Binder replacements against a GAF domain-containing protein

The target is a GAF domain-containing protein from an Actinomycetes bacterium.

Target sequence: MAHRSFALRRHGTDVAELHALDALTDQADPAAAARIVAEASAANLPEGNKTAARYLADPVRSFAVTEARSGVLEGVRVTFVRIGRKSAPDGDSSSDTTFAFAALSGQVAWTEVWPRPHWVPVSPDLAIGHEEFDARYMVAGDDPERALAPPVIECFLEAPEETFSWVSIWGDHVCAHGVHGPAGHADDDSLVKFVVSVTRAMHHAQ

Starting minibinder sequence: MLVMRMGKFLFEITDDGLRPYRVEREGGEIRIIHEVDPDDEDDEDDEDEFELLLDIARARLRAYRRWARRR

Predicted starting complex, target first:
């Protein structure tokens, strides 16, 4: 399923749009991708989330890892994983679930960020004290001021709505979960670009 | 109050655990259609997707509660 761009037709013709996913040229083993999803799903739980891994490996289930890519984009190691219905027609992403993972060069305390629905009031327990950010997001974390330095906050503020349904940062990874189906529009490139931008912002803020 | 949207579902964190809802987007807003009922035929069709997402949401809930307790 990996797709190269149309960049090879650049000799005075229209330049083909380059997509972030096209930079992720390595195909990952689906079982390894399922374990990565399980680890990301575990947050900072020491026991992990072995149920998700077993679910994705079970051949009886109708859902599986249908796409797993990795590569380096703008100096950031990124893995993208799609989980979808095994029997879905090509191009039908309505039941897909996606994840983008970016490797950090250092350790970061556990931090989770969720988009705030307009009907959910701001809670002081889930706020960081940045008015524009707190209007859009809820935060839990052990040291959110360090994880969400100003350049990182800018990445969240610049992100289009529906880029992700949550972001988890712990240890040496940033993970973002994509929005899919009739409840929202998936944009896989935006998800990948977002984790890259956050990761770069975190590296520069150090 | 914390909510976690995951695909066509939204999970509300309550004192008793997670309360799952089926959601849609209408215009620029997320709209709750109904609370998930495992006996409903429509919810039954999405059972494998729901089980996976619920398991992920439960892991997030456990992490959130450990953090909240130590604050």
């Amino acid at each position: 399923m990996a797709h190269r761009s149309f960049a090879l037709r650049r000799h005075g013709t229209d330049v083909a749009e380059l997509h972030a996913l096209d930079a992720l040229t390595d195909q990952a083993d689906p079982a390894a991708a399922a374990r990565i999803v399980a680890e990301a799903s575990a947050a900072n739980l020491p026991e992990g989330n072995k149920t998700a891994a077993r679910y994705l490996a079970d051949p009886v289930r109708s859902f599986a890892v249908t796409e797993a890519r990795s590569g380096v984009l703008e100096g950031v190691r990124v893995t993208f994983v799609r989980i979808g219905r095994k029997s879905a027609p090509d191009g039908d992403s309505s039941s897909d679930t996606t994840f983008a993972f970016a490797a950090l060069s250092g350790q970061v305390a556990w931090t989770e960020v969720w988009p705030r629905p307009h009907w959910v009031p701001v809670s002081p327990d889930l706020a960081i004290g940045h008015e524009e950010f707190d209007a859009r997001y809820m935060v839990a974390g052990d040291d959110p001021e360090r994880a969400l330095a100003p350049p990182v906050i800018e990445c969240f503020l610049e992100a289009p709505e529906e880029t992700f349904s949550w972001v988890s940062i712990w240890g040496d990874h940033v993970c973002a979960h994509g929005v899919h189906g009739p409840a929202g529009h998936a944009d896989d490139d935006s998800l990948v670009k977002f984790v890259v931008s956050v990761t770069r912002a975190m590296h520069h803020a150090q | 109050m914390l909510v976690m949207r995951m695909g066509k579902f939204l999970f509300e964190i309550t004192d008793d655990g997670l309360r799952p809802y089926r959601v849609e987007r209408e215009g620029g807003e997320i709209r709750i259609i109904h609370e998930v009922d495992p006996d409903d035929e429509d919810d039954e069709d999405d059972e494998d997707e729901f089980e996976l997402l619920l398991d992920i949401a439960r892991a997030r809930l456990r992490a959130y509660r450990r953090w909240a307790r130590r604050r």

All structures and binding outcomes here are computer predictions, not measurements.

The first variant makes L2Q+E51V+D55W in the starting design, which is the parent until a variant improves on it. Binder L2, in a loop, rests on target W114 and M138. On the binder helix, E51 forms a salt bridge with target R61, and D55 touches target T51 and hydrogen-bonds to the A52 backbone. The replacements are predicted to render the binder far less potent at binding. No reliable pose emerges, so the loss cannot be traced to one contact.

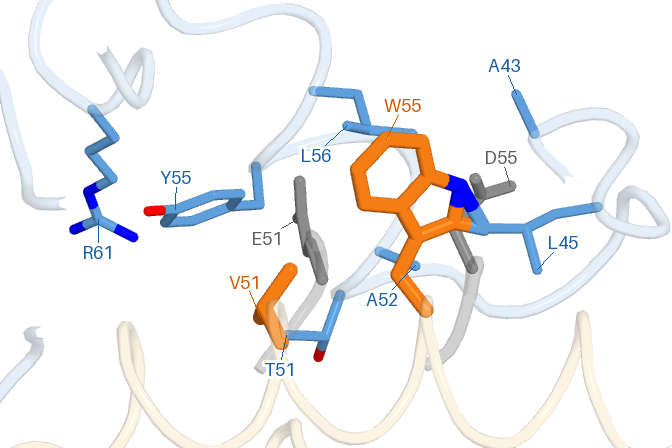
D55W and E51V near target T51, A52 and R61, with old side chains gray, new ones orange and target residues blue. Each close-up shows one of several predicted models, with close polar atoms joined by dashes; the description keeps to bonds found in a majority of the models.

M6D+D48L+D55L changes binder D55 along with strand residue M6, which lies against target W166 and H177, and helix residue D48, which makes polar contacts with target Y55, R61 and S62. This variant is predicted to bind far less avidly than the parent. Its placement is uncertain, though putting a charge against aromatic side chains at position 6 is one plausible cost.

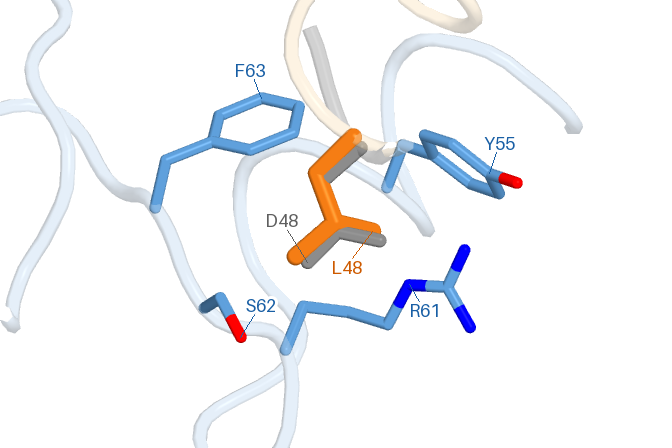
D48L beside target Y55, R61, S62 and F63.

L2A+E49D shortens binder L2, at target W114 and M138, and helix residue E49, at target F63 and S95. Swapped into the parent, the pair severely impairs predicted binding. The shorter side chains may fail to reach their partners, but there is no dependable pose to confirm this.

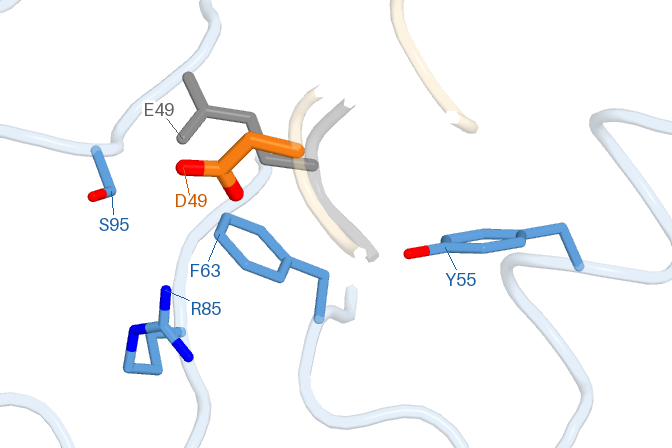
E49D laid onto the parent's pose, near target F63, R85 and S95.

R5Q+R66E replaces two binder arginines: strand residue R5, which pairs with target E162 and bonds through its backbone to S165, and helix residue R66, which touches target P46. After these replacements, the computed affinity is lower. Q5 keeps the backbone bond without the salt bridge, and E66 finds no lasting partner. Binder R62 and R71 also lose salt bridges, suggesting weaker attraction to the target's acidic residues.

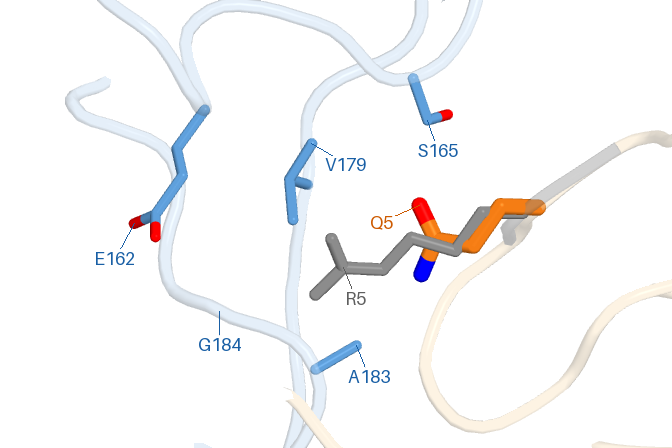
R5Q near target E162, S165 and V179.

L2Q+L52A replaces binder L2, at target W114 and M138, and helix residue L52, which nestles among target A52, Y55 and I83. The pair is predicted to render the binder far less potent at binding. The complex cannot be placed with confidence; the loss of nonpolar bulk, perhaps especially on the helix, is a possible cause.

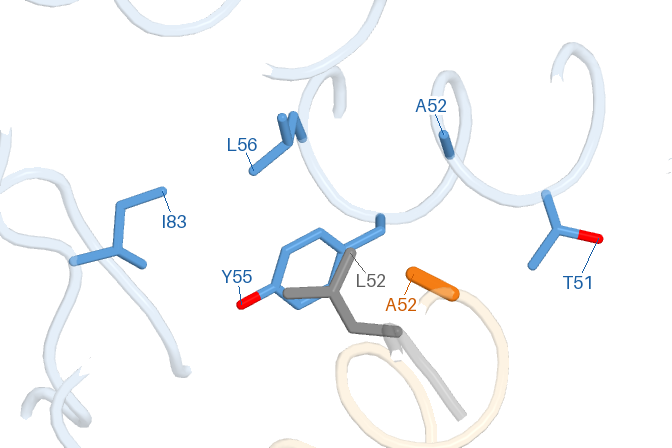
Binder L52A among target A52, Y55, L56 and I83.

R5L+L52F+A63R changes binder R5, the partner of target E162; binder L52, against target Y55 and I83; and helix residue A63, against target L45 and W110. The variant is predicted to bind more avidly than the parent, and it becomes the new parent. L5 lies on target S165, F52 reaches target Y55, L56, F63, I83 and F99, and R63 touches target A43 and W110 while forming a salt bridge with D142. A better-filled hydrophobic pocket and the new charge pair probably help, although their effects are not separated.

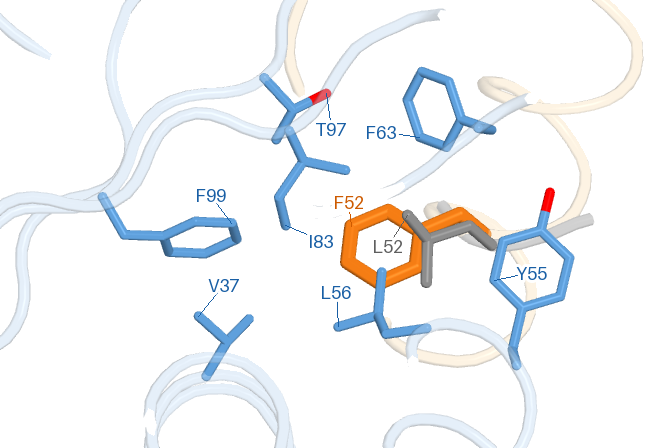
L52F surrounded by target Y55, L56, F63, I83 and F99.

G7P+I32E alters binder loop residue G7, whose backbone hydrogen-bonds to target S165, and strand residue I32, which leans on target W119. In the parent, this change impairs modelled binding. P7 touches target V179 and H180 instead, and E32 makes no stable contact. Proline lacks a backbone NH and glutamate is a poor partner for a tryptophan ring, so either could be responsible.

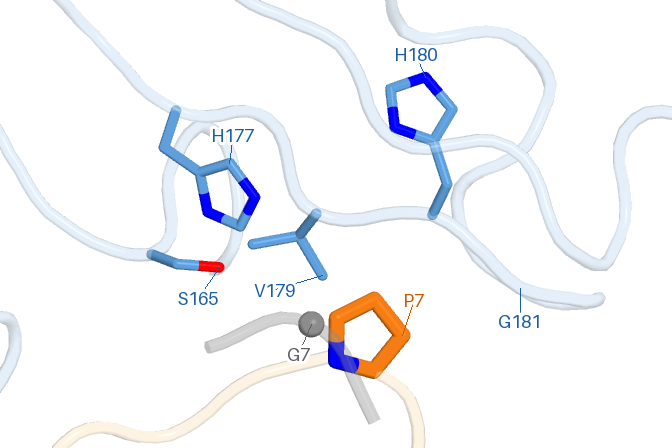
G7P near target S165, V179 and H180.

M4L+L5R sits on the binder's first strand, where M4 has no steady partner in this parent and L5 touches target S165. After the replacements, the expected affinity is lower. L4 meets target W114, and the restored R5 makes a backbone bond to target S165 without recovering its salt bridge. Binder I30 meanwhile loses its hold on target P117 and W119, which may outweigh those gains.

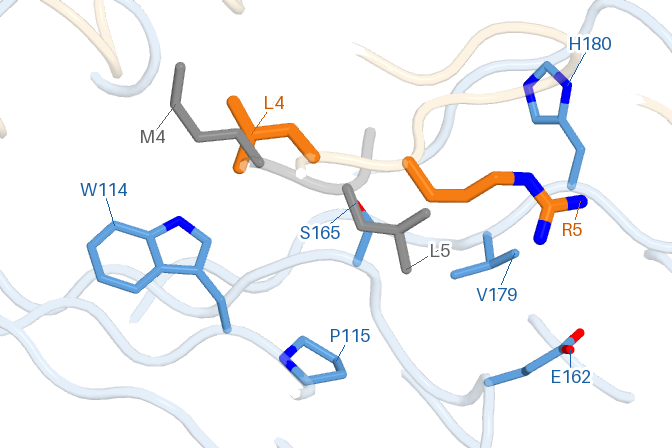
M4L and L5R near target W114, P115, E162 and S165.

I30V+D48I+R70E affects three separate sites. Binder strand residue I30 touches target P117 and makes a backbone bond to W119, binder D48 bonds to target Y55, R61 and S62, and helix residue R70 pairs with target D142. Together the replacements render the modelled binder less potent at binding. V30 keeps only the backbone bond, I48 touches only target F63, and E70 disengages. Repulsion between binder E70 and target D142 may contribute.

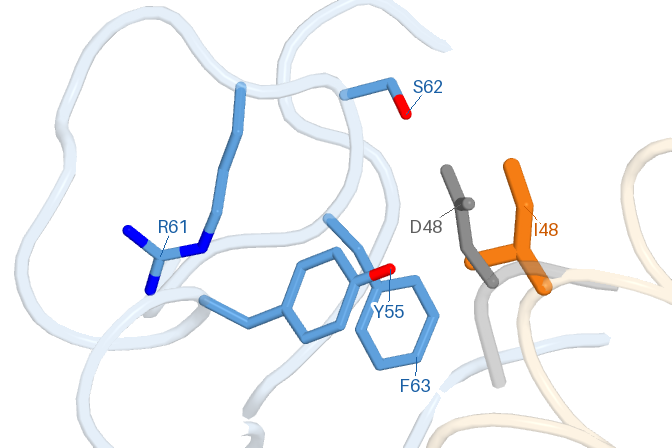
D48I beside target Y55, R61, S62 and F63.

K8Q+R25K replaces binder loop residue K8, which hydrogen-bonds to the backbone of target S94, and strand residue R25, which does the same with target E161 and F164. The variant is expected to bind less avidly than the parent. Q8 only grazes target H180, while K25 forms a salt bridge with target E162. That charge pair apparently cannot make up for the lost hydrogen bonds.

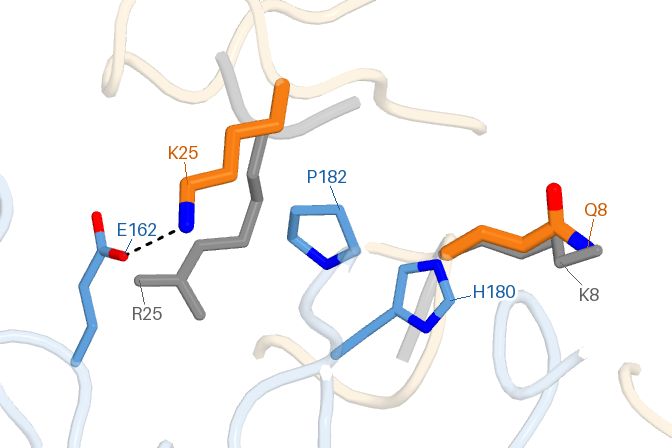
R25K and K8Q near target E162, H180 and P182, with the parent laid onto the variant's pose.

D55S+W67I changes two binder helix residues: D55 touches target T51, and W67 spans target W110, L126, A140 and G141, hydrogen-bonding to the G141 backbone. Swapped into the parent, the pair greatly impairs predicted binding. S55 has no steady contact, and I67 loses both target L126 and the hydrogen bond. Isoleucine has neither tryptophan's breadth nor its ring NH, a likely cost, though every variant replacing D55 also fares very poorly.

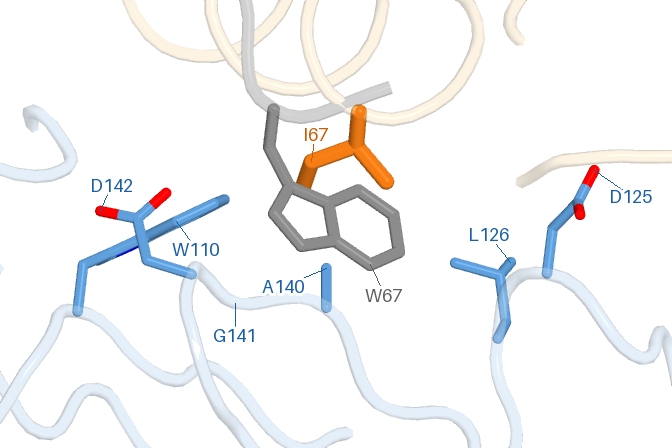
W67I among target W110, L126, A140 and G141.

G7L+D46Q alters two binder loop residues: G7, bonded to target S165, and D46, which just brushes target S95. After this change, the computed affinity is lower. L7 meets target D96, T97 and H180 but gives up the backbone bond, and Q46 has no stable partner. As with proline, added side-chain contact seems a poor trade for the backbone geometry that glycine allows.

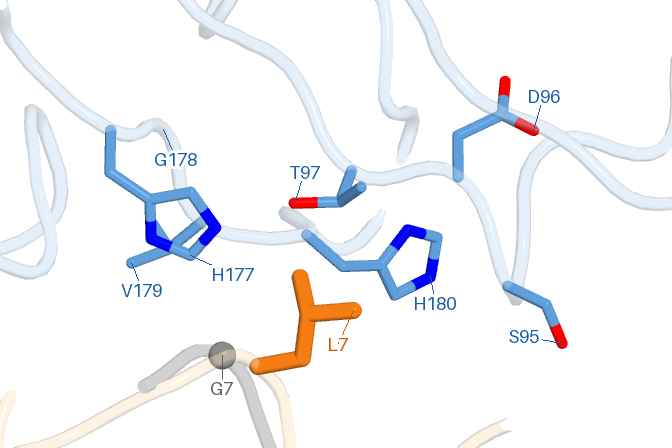
G7L near target D96, T97 and H180.

L10F+E29K replaces binder strand residues that rest on target W119 and H118, respectively. It renders the binder less potent at binding in the prediction. F10 still meets target W119, but K29 leaves H118, and binder I30 loses its backbone bond to target W119 and its contact with P117. The larger ring or the reversed charge may shift the sheet against this target loop.

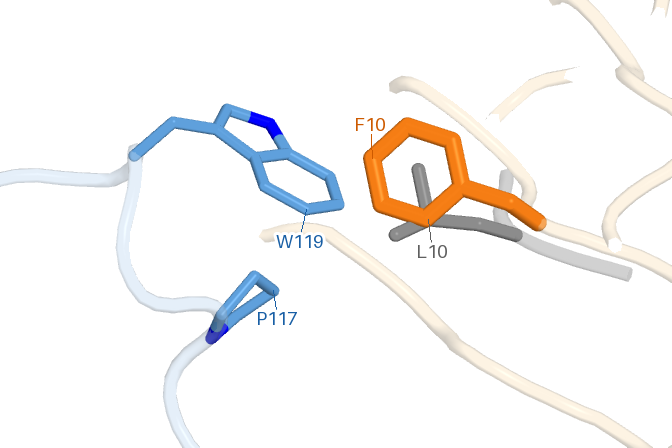
L10F beside target P117 and W119.

L2N+D48T changes binder L2, now against target W114 and L126, and binder D48, with its polar contacts to target Y55, R61 and S62. The variant is predicted to bind about as well as the parent, which is retained. N2 only skims target L126, T48 keeps just the contact with target F63, and binder D45 gains a salt bridge with target R85. Either that bridge compensates, or L2 and D48 matter less in this parent than their contacts suggest.

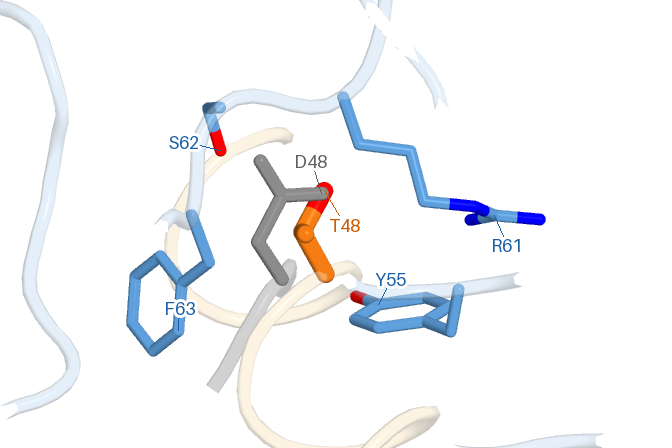
D48T beside target Y55, R61, S62 and F63.

G28N+I56L replaces binder loop residue G28, in slight contact with target E161 and E162, and helix residue I56, which sits on target S41. Introduced into the parent, it impairs modelled binding. N28 has no lasting contact, and binder L56 only glances off target S41, N49, A52 and F99. Leucine's different branching may seat the helix less snugly, or the loop may need glycine's flexibility.

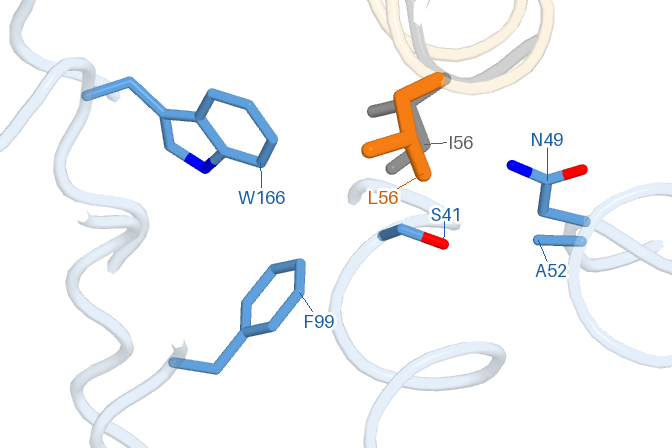
Binder I56L near target S41, N49, A52 and F99.

K8L+D46E alters binder K8, bonded to the backbone of target S94, and binder D46, at the edge of target S95. After the replacements, the predicted affinity is lower. L8 lies against target H180, and E46 makes no steady contact. As with K8Q, the bond to S94 disappears, suggesting that lysine's amine is useful here, although neither variant isolates it.

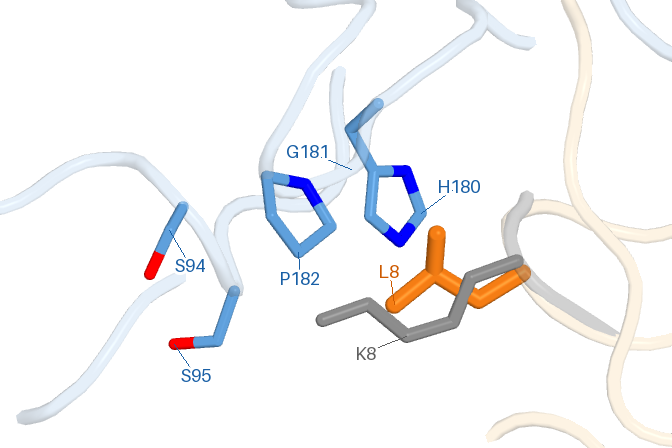
K8L near target S94, S95 and H180.

E29Q+A59L changes binder strand residue E29, against target H118, and helix residue A59, which scarcely reaches target A42. The pair is predicted to render the binder more potent at binding, and both replacements are kept. Q29 hydrogen-bonds to target H118, and L59 fits against target S41, A42 and G48. The gain may come from the new bond, from leucine filling space that alanine leaves open, or from both.

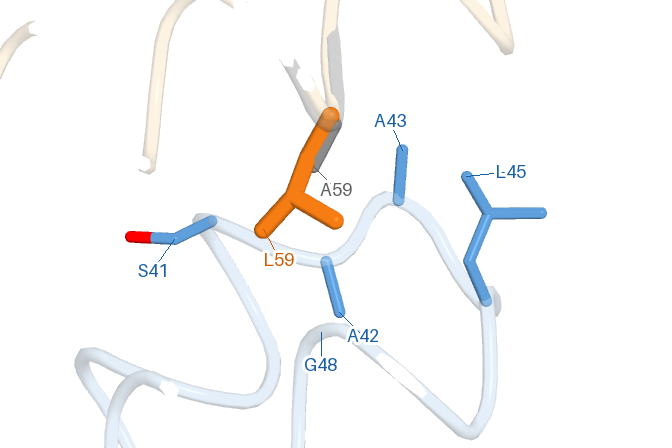
A59L beside target S41, A42 and G48.

The best design overall carries R5L+E29Q+L52F+A59L+A63R and is predicted to bind far better than the starting design, with a confidently modelled interface.

Final sequence: MLVMLMGKFLFEITDDGLRPYRVEREGGQIRIIHEVDPDDEDDEDDEDEFEFLLDIARLRLRRYRRWARRR

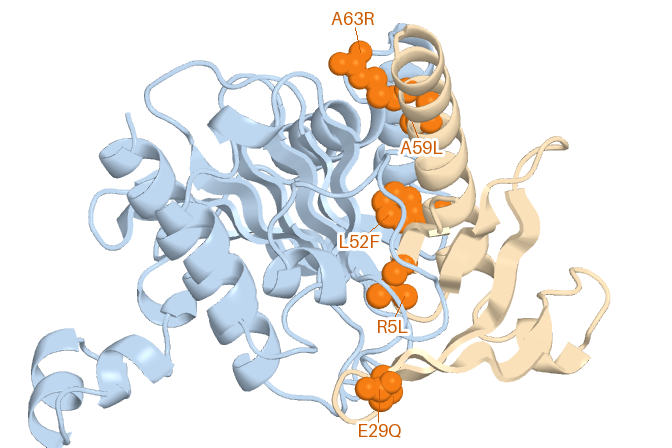
The final complex, with the target pale blue, the binder pale orange and side chains that differ from the start as orange spheres.

The predictions favor a binder that engages this target with both a helix and a sheet. On the helix, they favor an aromatic ring at 52 for the pocket around target Y55, F63 and F99, isoleucine at 56 and leucine at 59 near target S41, and tryptophan at 67 beside target W110 and G141. Binder arginines complement the nearby acids, with R60 meeting target E112, and R63 and R70 meeting target D142. On the sheet, the preference is for leucine at 5, aliphatic side chains at 10, 30 and 32 around target P117 and W119, and a neutral hydrogen-bonding residue at 29 for target H118. Binder G7, K8 and R25 add hydrogen bonds that none of their tested replacements keep.

The predictions disfavor variants that shrink binder position 52 or 67, replace G7 or D55, or put acidic residues at 6, 32, 66 or 70, while L2N+D48T is tolerated. Because every variant combines replacements, each single-position preference remains an inference.